# Swapping side chains on a minibinder for RlmM

The target is RlmM, the LSU rRNA 2'-O-methyl-C2498 methyltransferase of Gammaproteobacteria.

Target sequence: MNKVVLLCRPGFEKECAAEITDKAGKREIFGFARVKENTGYVIYECYQPEDGEKLISELPFSSLIFARQWFVVGELLQHLPPEDRITPIVGMLQGVVEKGGELRVEVADTNESKELMKFCRKFTVPLRAALRDAGVLTHYETPKRPVVHVFFIAPGCCYTGLFART

Starting binder: DRLTLEEIKENFEWFIKVFSKRLKEFEKKGNDKKIKKYARFYDYYLKRFFKRNGVDFREFLRLAA

Folding the sequences together gives this model.
Amino acid sequence: MNKVVLLCRPGFEKECAAEITDKAGKREIFGFARVKENTGYVIYECYQPEDGEKLISELPFSSLIFARQWFVVGELLQHLPPEDRITPIVGMLQGVVEKGGELRVEVADTNESKELMKFCRKFTVPLRAALRDAGVLTHYETPKRPVVHVFFIAPGCCYTGLFART
Amino acid sequence: DRLTLEEIKENFEWFIKVFSKRLKEFEKKGNDKKIKKYARFYDYYLKRFFKRNGVDFREFLRLAA
């Protein structure tokens, strides 16, 4: 995976993007930041495959001033059917090498995201069950295993990925 | 998990540079409300950074002197 989602305060996307671009570049992890103002997140897209994982392993999160959380993601899932968002998400996450120990369904913390936050909380329960049945998650929460992230940017659009616990 | 003192100093200097650049941009536009808002968030972020790394800001200034 070559994409890292960074969560930030809305209005500080430029600062978050400048920070990750500079600090990743100092470690020779080159890429570009995708920024949309007031969304509360930044996507750092590395030029090299698998540099997303490398960045999270090599750059200490404690060095990041403007980010409150980050995680590695794959390709954006778009046009998720309102009647079945679970099947496409499970399909994207199948074939992971290591099972996740926890699921986090997340959205950027903005005023515009309140309804999406309610959806994500309700959606987490059936998605966790489906991911357990598909063997993407362990049957019990396992704190030492990676976290499965599902990050919604709109009701039909999400990023998915795995993040090792720090 | 925690940065060394030298790493904290490097990140603090970087933060000051970025913050100074943003303040200059707001001063050019004459936006006093944004200047005050940004200064408040600057203080918040700096405190959070030092707390995350287990270093008191006042003690850091003494040790970095």

Every structure and binding effect described here is a computer prediction, not a measurement.

## The second helix and the target's loops

Does tryptophan in place of the binder's Phe41 affect binding? It doesn't appear to in the model, so phenylalanine stays. Both side chains lie against the target's Arg9 and Phe12, and the larger ring finds no new partner.

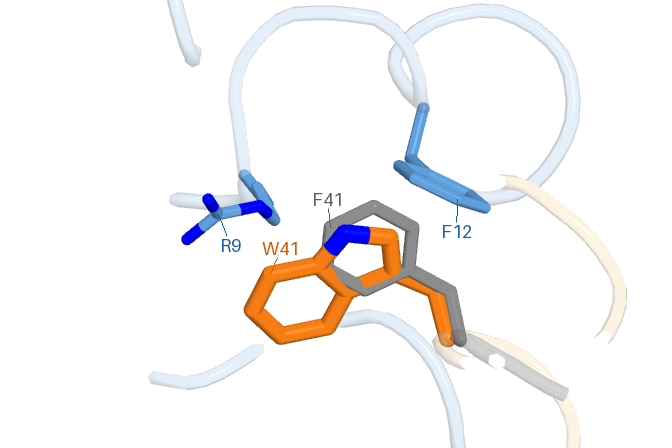
Tryptophan in place of Phe41 beside the target's Arg9 and Phe12, with the old side chain gray, the new one orange and target residues blue. Each close-up shows one of several predicted models, with close polar atoms joined by dashes; the text goes by what most predictions agree on, which may be fewer bonds.

What does phenylalanine in place of the binder's Tyr44 do? It greatly strengthens predicted binding, giving a new running best. The swap removes a hydroxyl, but either ring only grazes the target's Arg9. The binder's Arg48 does settle against the target's Arg68, yet the contacts hardly explain so large a gain.

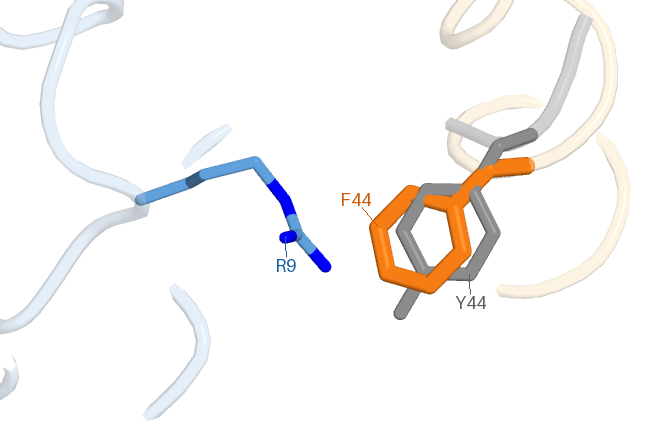
Phenylalanine in place of Tyr44, near the target's Arg9.

Is a binder with leucine in place of Phe44 and serine in place of Arg52 worse than the running best? Yes, it is predicted to be far worse, and the model cannot place it reliably. Arg52 had rested on the target's Phe61 and Ser62 and hydrogen bonded to the backbone of Leu64 and Ala67. Serine is probably too short to do that, though leucine may share the blame.

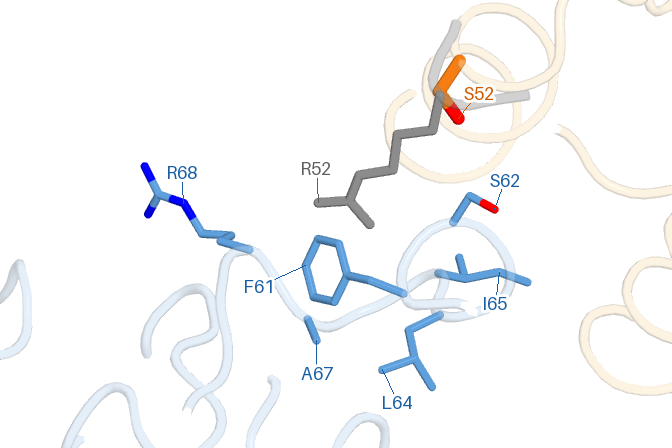
Serine in place of Arg52, with target residues including Phe61, Ser62, Leu64 and Ala67.

Do glycine in place of the binder's Phe41 and alanine in place of Tyr45 hurt binding? No, they are predicted to help, and both join the running best. Gly41 only brushes the target's Arg9 and Phe12, while Ala45 gives up Phe12 but keeps Ile65 and Phe66.

The binder's Tyr42 now reaches the target's Phe12 and Glu15, as its Tyr38 lets go of Glu15. Less bulk may let the helix sit better. However, Tyr42 made the same contacts in the first round without benefit, so they cannot be the whole explanation.

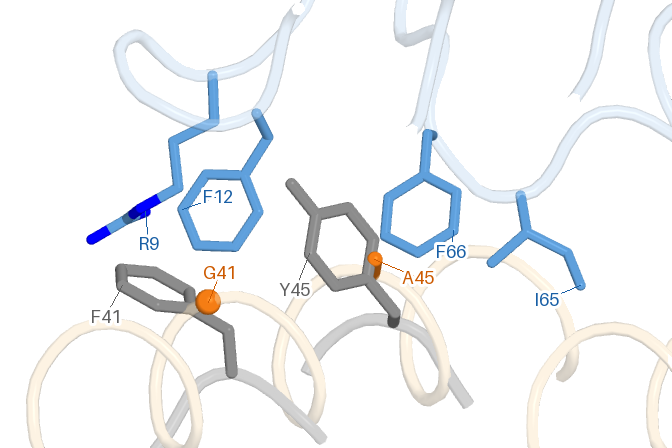
Glycine in place of Phe41 and alanine in place of Tyr45, with the target's Arg9, Phe12, Ile65 and Phe66.

## The first helix and position 52

Does tyrosine in place of the binder's Glu13 change anything? Predicted binding stays about level, and the swap is not kept. Neither side chain at this first-helix position touches the target consistently, which probably explains why trading a charge for a ring matters so little.

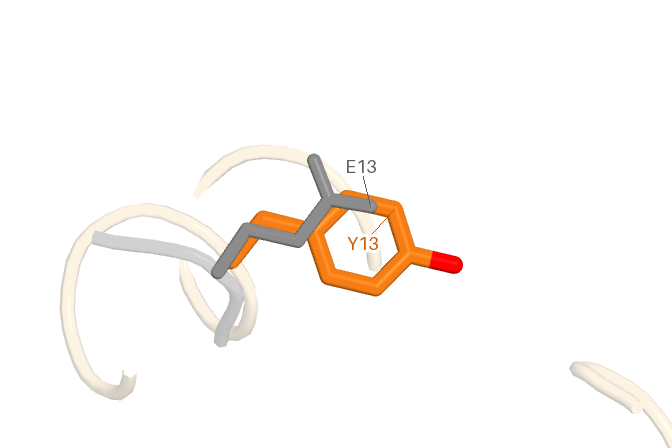
Tyrosine in place of Glu13, with no target residue close enough to draw.

What does tyrosine in place of the binder's Arg52 do? Nothing notable happens to modelled binding, so arginine stays. The ring still covers the target's Phe61 and Ser62, but the hydrogen bonds to the Leu64 and Ala67 backbone disappear. Packing may be enough here, or new contacts from the binder's Asn11 and Trp14 may compensate.

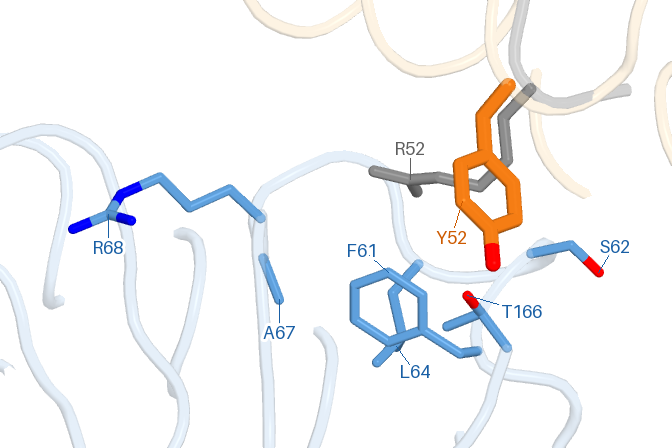
Tyrosine in place of Arg52, with target residues including Phe61, Ser62, Leu64 and Ala67.

Is a binder with phenylalanine in place of Trp14 and glutamine in place of Arg52 worse than the running best? Yes, it is expected to bind more weakly. The smaller ring at 14 keeps the target's Glu19 and picks up Asp22, but loses Phe66. Gln52 hydrogen bonds to the backbone of the target's Ser62 and Leu64, but loses Phe61 and Ala67. Each swap gives up an aromatic partner, and either loss could matter.

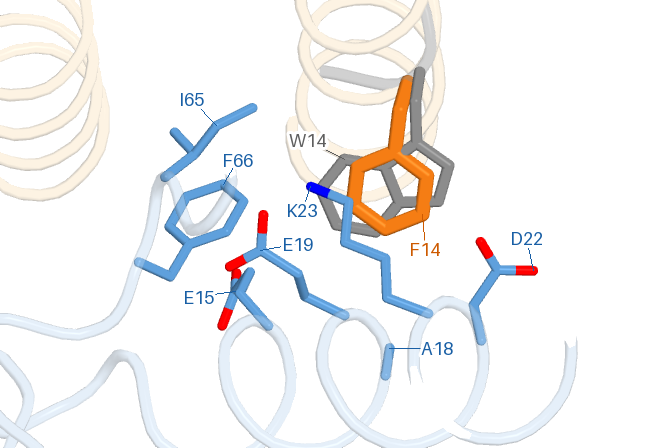
Phenylalanine in place of Trp14, with target residues including Glu19, Asp22 and Phe66.

## Facing the target's Arg9, Phe12 and Phe66

Does tyrosine in place of the binder's Phe44 hurt? No, computed binding is essentially unchanged, and phenylalanine stays. Tyrosine leans more fully on the target's Arg9, while the binder's Arg48 sits near the like charge of the target's Arg68. This reverses the second round's swap without reversing its gain, so that benefit may have depended on neighbors that have since changed.

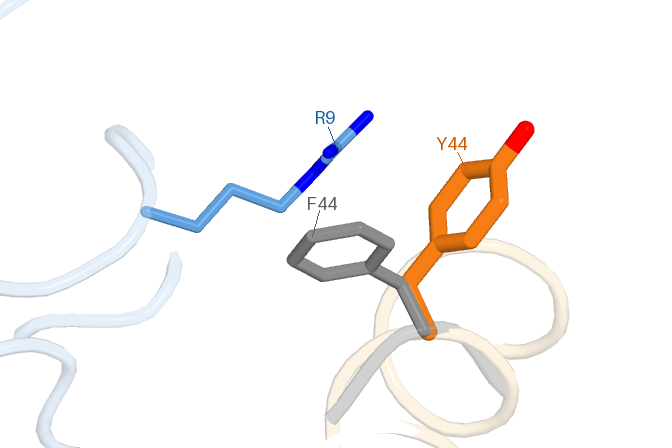
Tyrosine in place of Phe44, beside the target's Arg9.

Do alanine in place of the binder's Phe15 and phenylalanine in place of Tyr42 affect binding? They seem to: predicted binding improves, and the pair enters the running best. Ala15, on the first helix, still touches the target's Ile65 and Phe66. Phe42, on the second, keeps the target's Phe12 and Phe66 but loses Glu15, whose hydrogen bond passes to the binder's Tyr38.

The binder's Trp14 and Val18 also gain contact with the target's Ala18 and Glu15, respectively. That suggests a closer fit for the first helix, though neither swap can be credited alone.

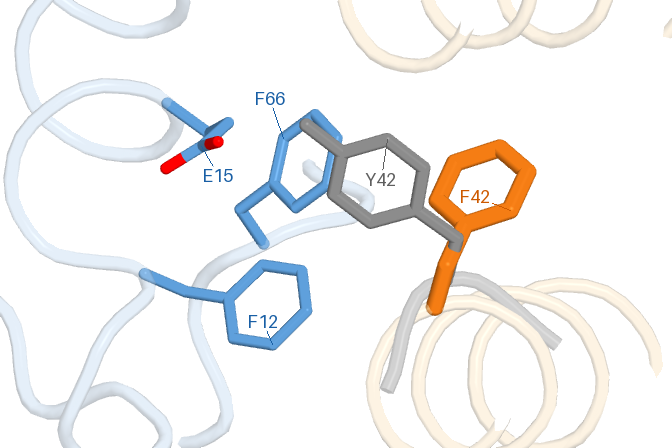
Phenylalanine in place of Tyr42, with the target's Phe12, Glu15 and Phe66.

What do phenylalanine in place of the binder's Ala45 and lysine in place of Arg52 do? They sharply weaken predicted binding. Phe45 extends beyond the target's Ile65 to Arg9, Phe12 and Phe66, so touching more residues is no guarantee of a better design. Lys52 keeps the target's Ser62 and the Leu64 backbone bond, but loses Phe61 and Ala67. Crowding at 45, the loss of arginine's flat tip, or both could be responsible.

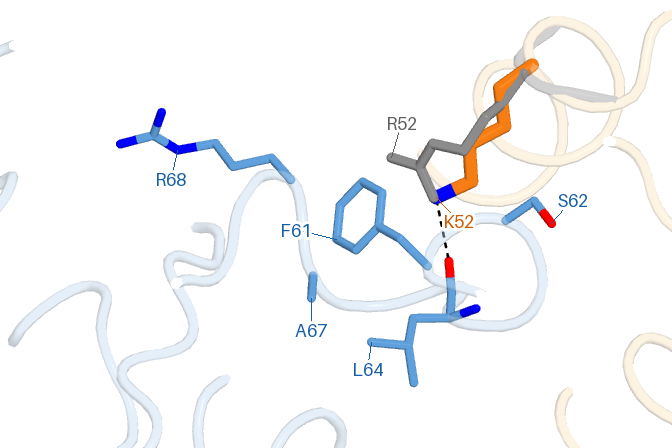
Lysine in place of Arg52, with target residues including Phe61, Ser62, Leu64 and Ala67.

## Around the target's Ile65

Is a binder with alanine in place of Asn11 and phenylalanine in place of Leu46 worse than the running best? Yes, the model rates it lower. Alanine cannot make asparagine's hydrogen bond to the target's Lys23. Phe46 presses on the target's Ile65, which leucine only skimmed, while the binder's Ala15 loses Ile65 and Phe66. The missing bond could be the cost, or the new ring may nudge the first helix away.

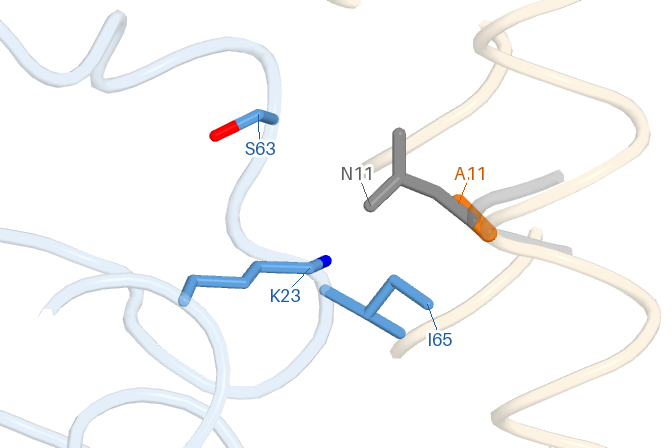
Alanine in place of Asn11, with the target's Lys23, Ser63 and Ile65.

Do leucine in place of the binder's Phe12 and leucine in place of its Phe49 hurt? Yes, predicted binding falls. Position 12 loses its faint contact with the target's Ile65. Position 49 holds on to Ile65 but no longer reaches the target's Ser63. This round alone cannot say which ring is missed.

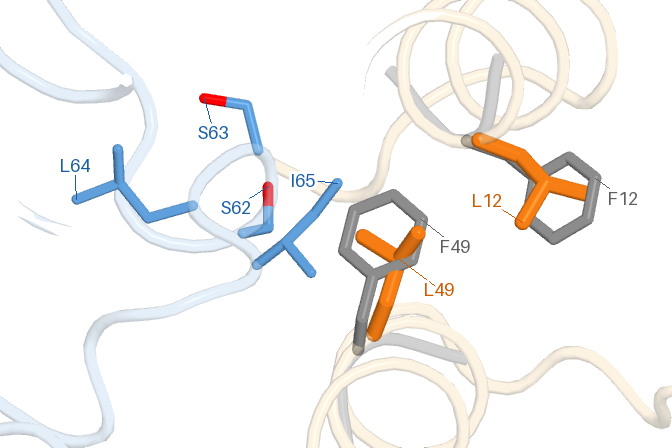
Leucine in place of Phe12 and of Phe49, with the target's Ser62, Ser63, Leu64 and Ile65.

## The N-terminus and polar contacts

Do lysine in place of the binder's Asp1 and glutamine in place of Tyr38 affect binding? The prediction barely moves, and neither is kept. Residue 1 bonds to the target's Ser62 through its own backbone, which survives the charge reversal. Gln38 still touches the target's Phe12 and trades the hydrogen bond with Glu15 for one to the Gly11 backbone, apparently an even exchange.

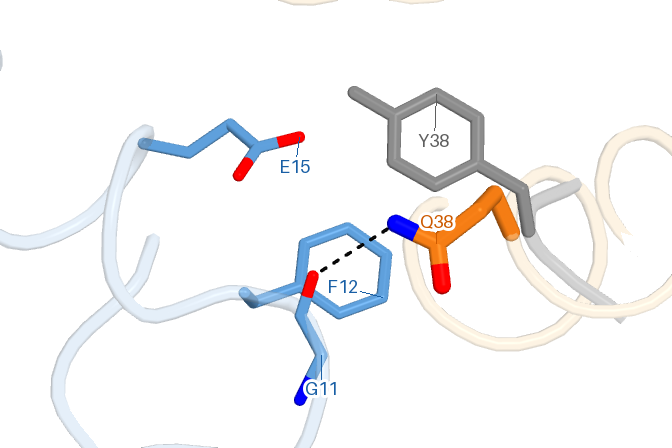
Glutamine in place of Tyr38, with the target's Gly11, Phe12 and Glu15.

What do serine in place of the binder's Asp1 and glutamine in place of Arg48 do? Modelled binding holds steady, leaving the running best unchanged. Ser1 keeps the backbone bond to the target's Ser62. Gln48 loses both the hydrogen bond to the target's Ile65 backbone and the contact with Arg68. Those interactions look dispensable, perhaps because holding two arginines together has an electrostatic price.

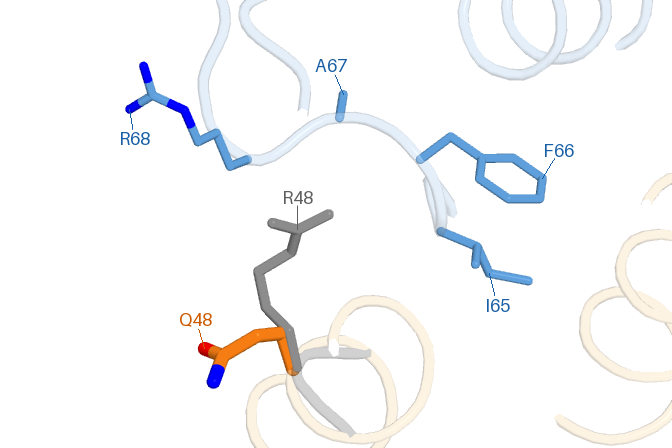
Glutamine in place of Arg48, with the target's Ile65, Phe66, Ala67 and Arg68.

## The target's loop from Ser63 to Phe66

Is a binder with only leucine in place of Phe49 worse than the running best? Yes, its predicted binding is far weaker. Leucine again keeps the target's Ile65 and loses Ser63, and the binder's Ala15 comes away from Ile65 and Phe66. This isolated swap suggests that greasiness is not enough: the broad ring may span the loop and help seat both helices. The contacts don't explain why the earlier double leucine swap cost less.

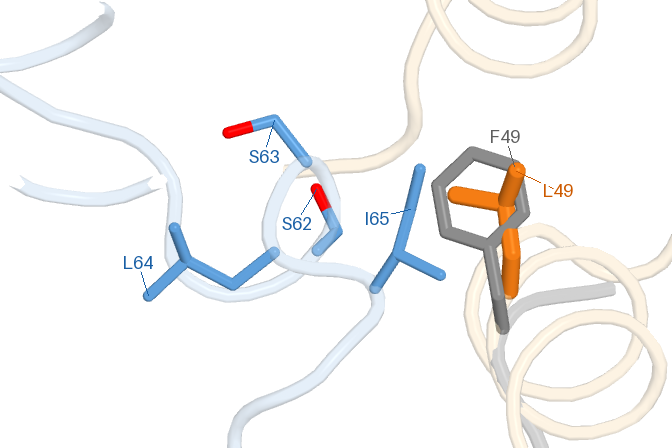
Leucine in place of Phe49, with the target's Ser62, Ser63, Leu64 and Ile65.

Does arginine in place of the binder's Ala15 hurt? Yes, predicted binding drops steeply, and no reliable bound arrangement emerges. Alanine had nestled against the target's Ile65 and Phe66. Phenylalanine once occupied this position too, so the likelier problem is burying a charge against nonpolar side chains, rather than size alone.

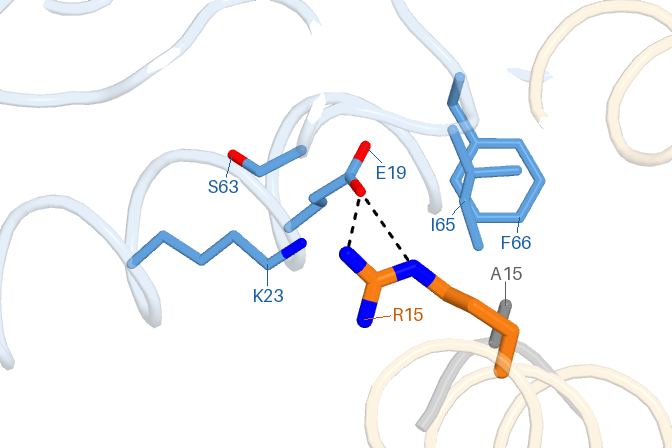
Arginine in place of Ala15, with target residues including Ser63, Ile65 and Phe66.

## What RlmM wants from a binder

The best design overall is the one from the ninth round, with Ala15, Gly41, Phe42, Phe44 and Ala45. It has a confidently modelled interface and is predicted to bind far better than the start.

Final binder: DRLTLEEIKENFEWAIKVFSKRLKEFEKKGNDKKIKKYARGFDFALKRFFKRNGVDFREFLRLAA

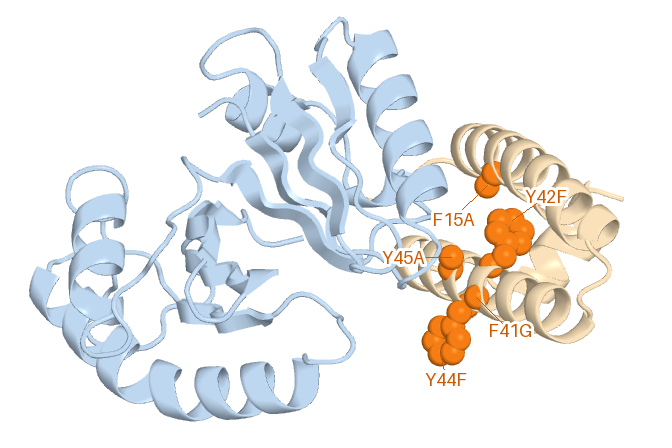
The final complex, with the target pale blue, the binder pale orange and side chains that differ from the start as orange spheres.

The predictions favor a snug, nonpolar fit over the target's Phe12, Ile65 and Phe66. On the binder, that means phenylalanine at 49, rings at 14 and 42, and small residues at 15, 41 and 45, although the small residues only arrived in paired swaps. Phenylalanine at 44 helped early, but tyrosine later did about as well.

Position 52 seems to suit arginine or tyrosine, both of which reach the target's Phe61. Around this core, the favored design has Asn11 bonding to the target's Lys23, Arg22 and Tyr38 engaging Glu15, and Asn53 bonding to the Ser62 backbone. Binder positions 1, 13, 38 and 48 tolerated the swaps tried.

The clearest things to avoid are arginine at 15 and leucine at 49. With less certainty, since each came with another swap, the predictions also disfavor serine, glutamine or lysine at 52, a smaller ring at 14, alanine at 11, and added bulk at 45 or 46.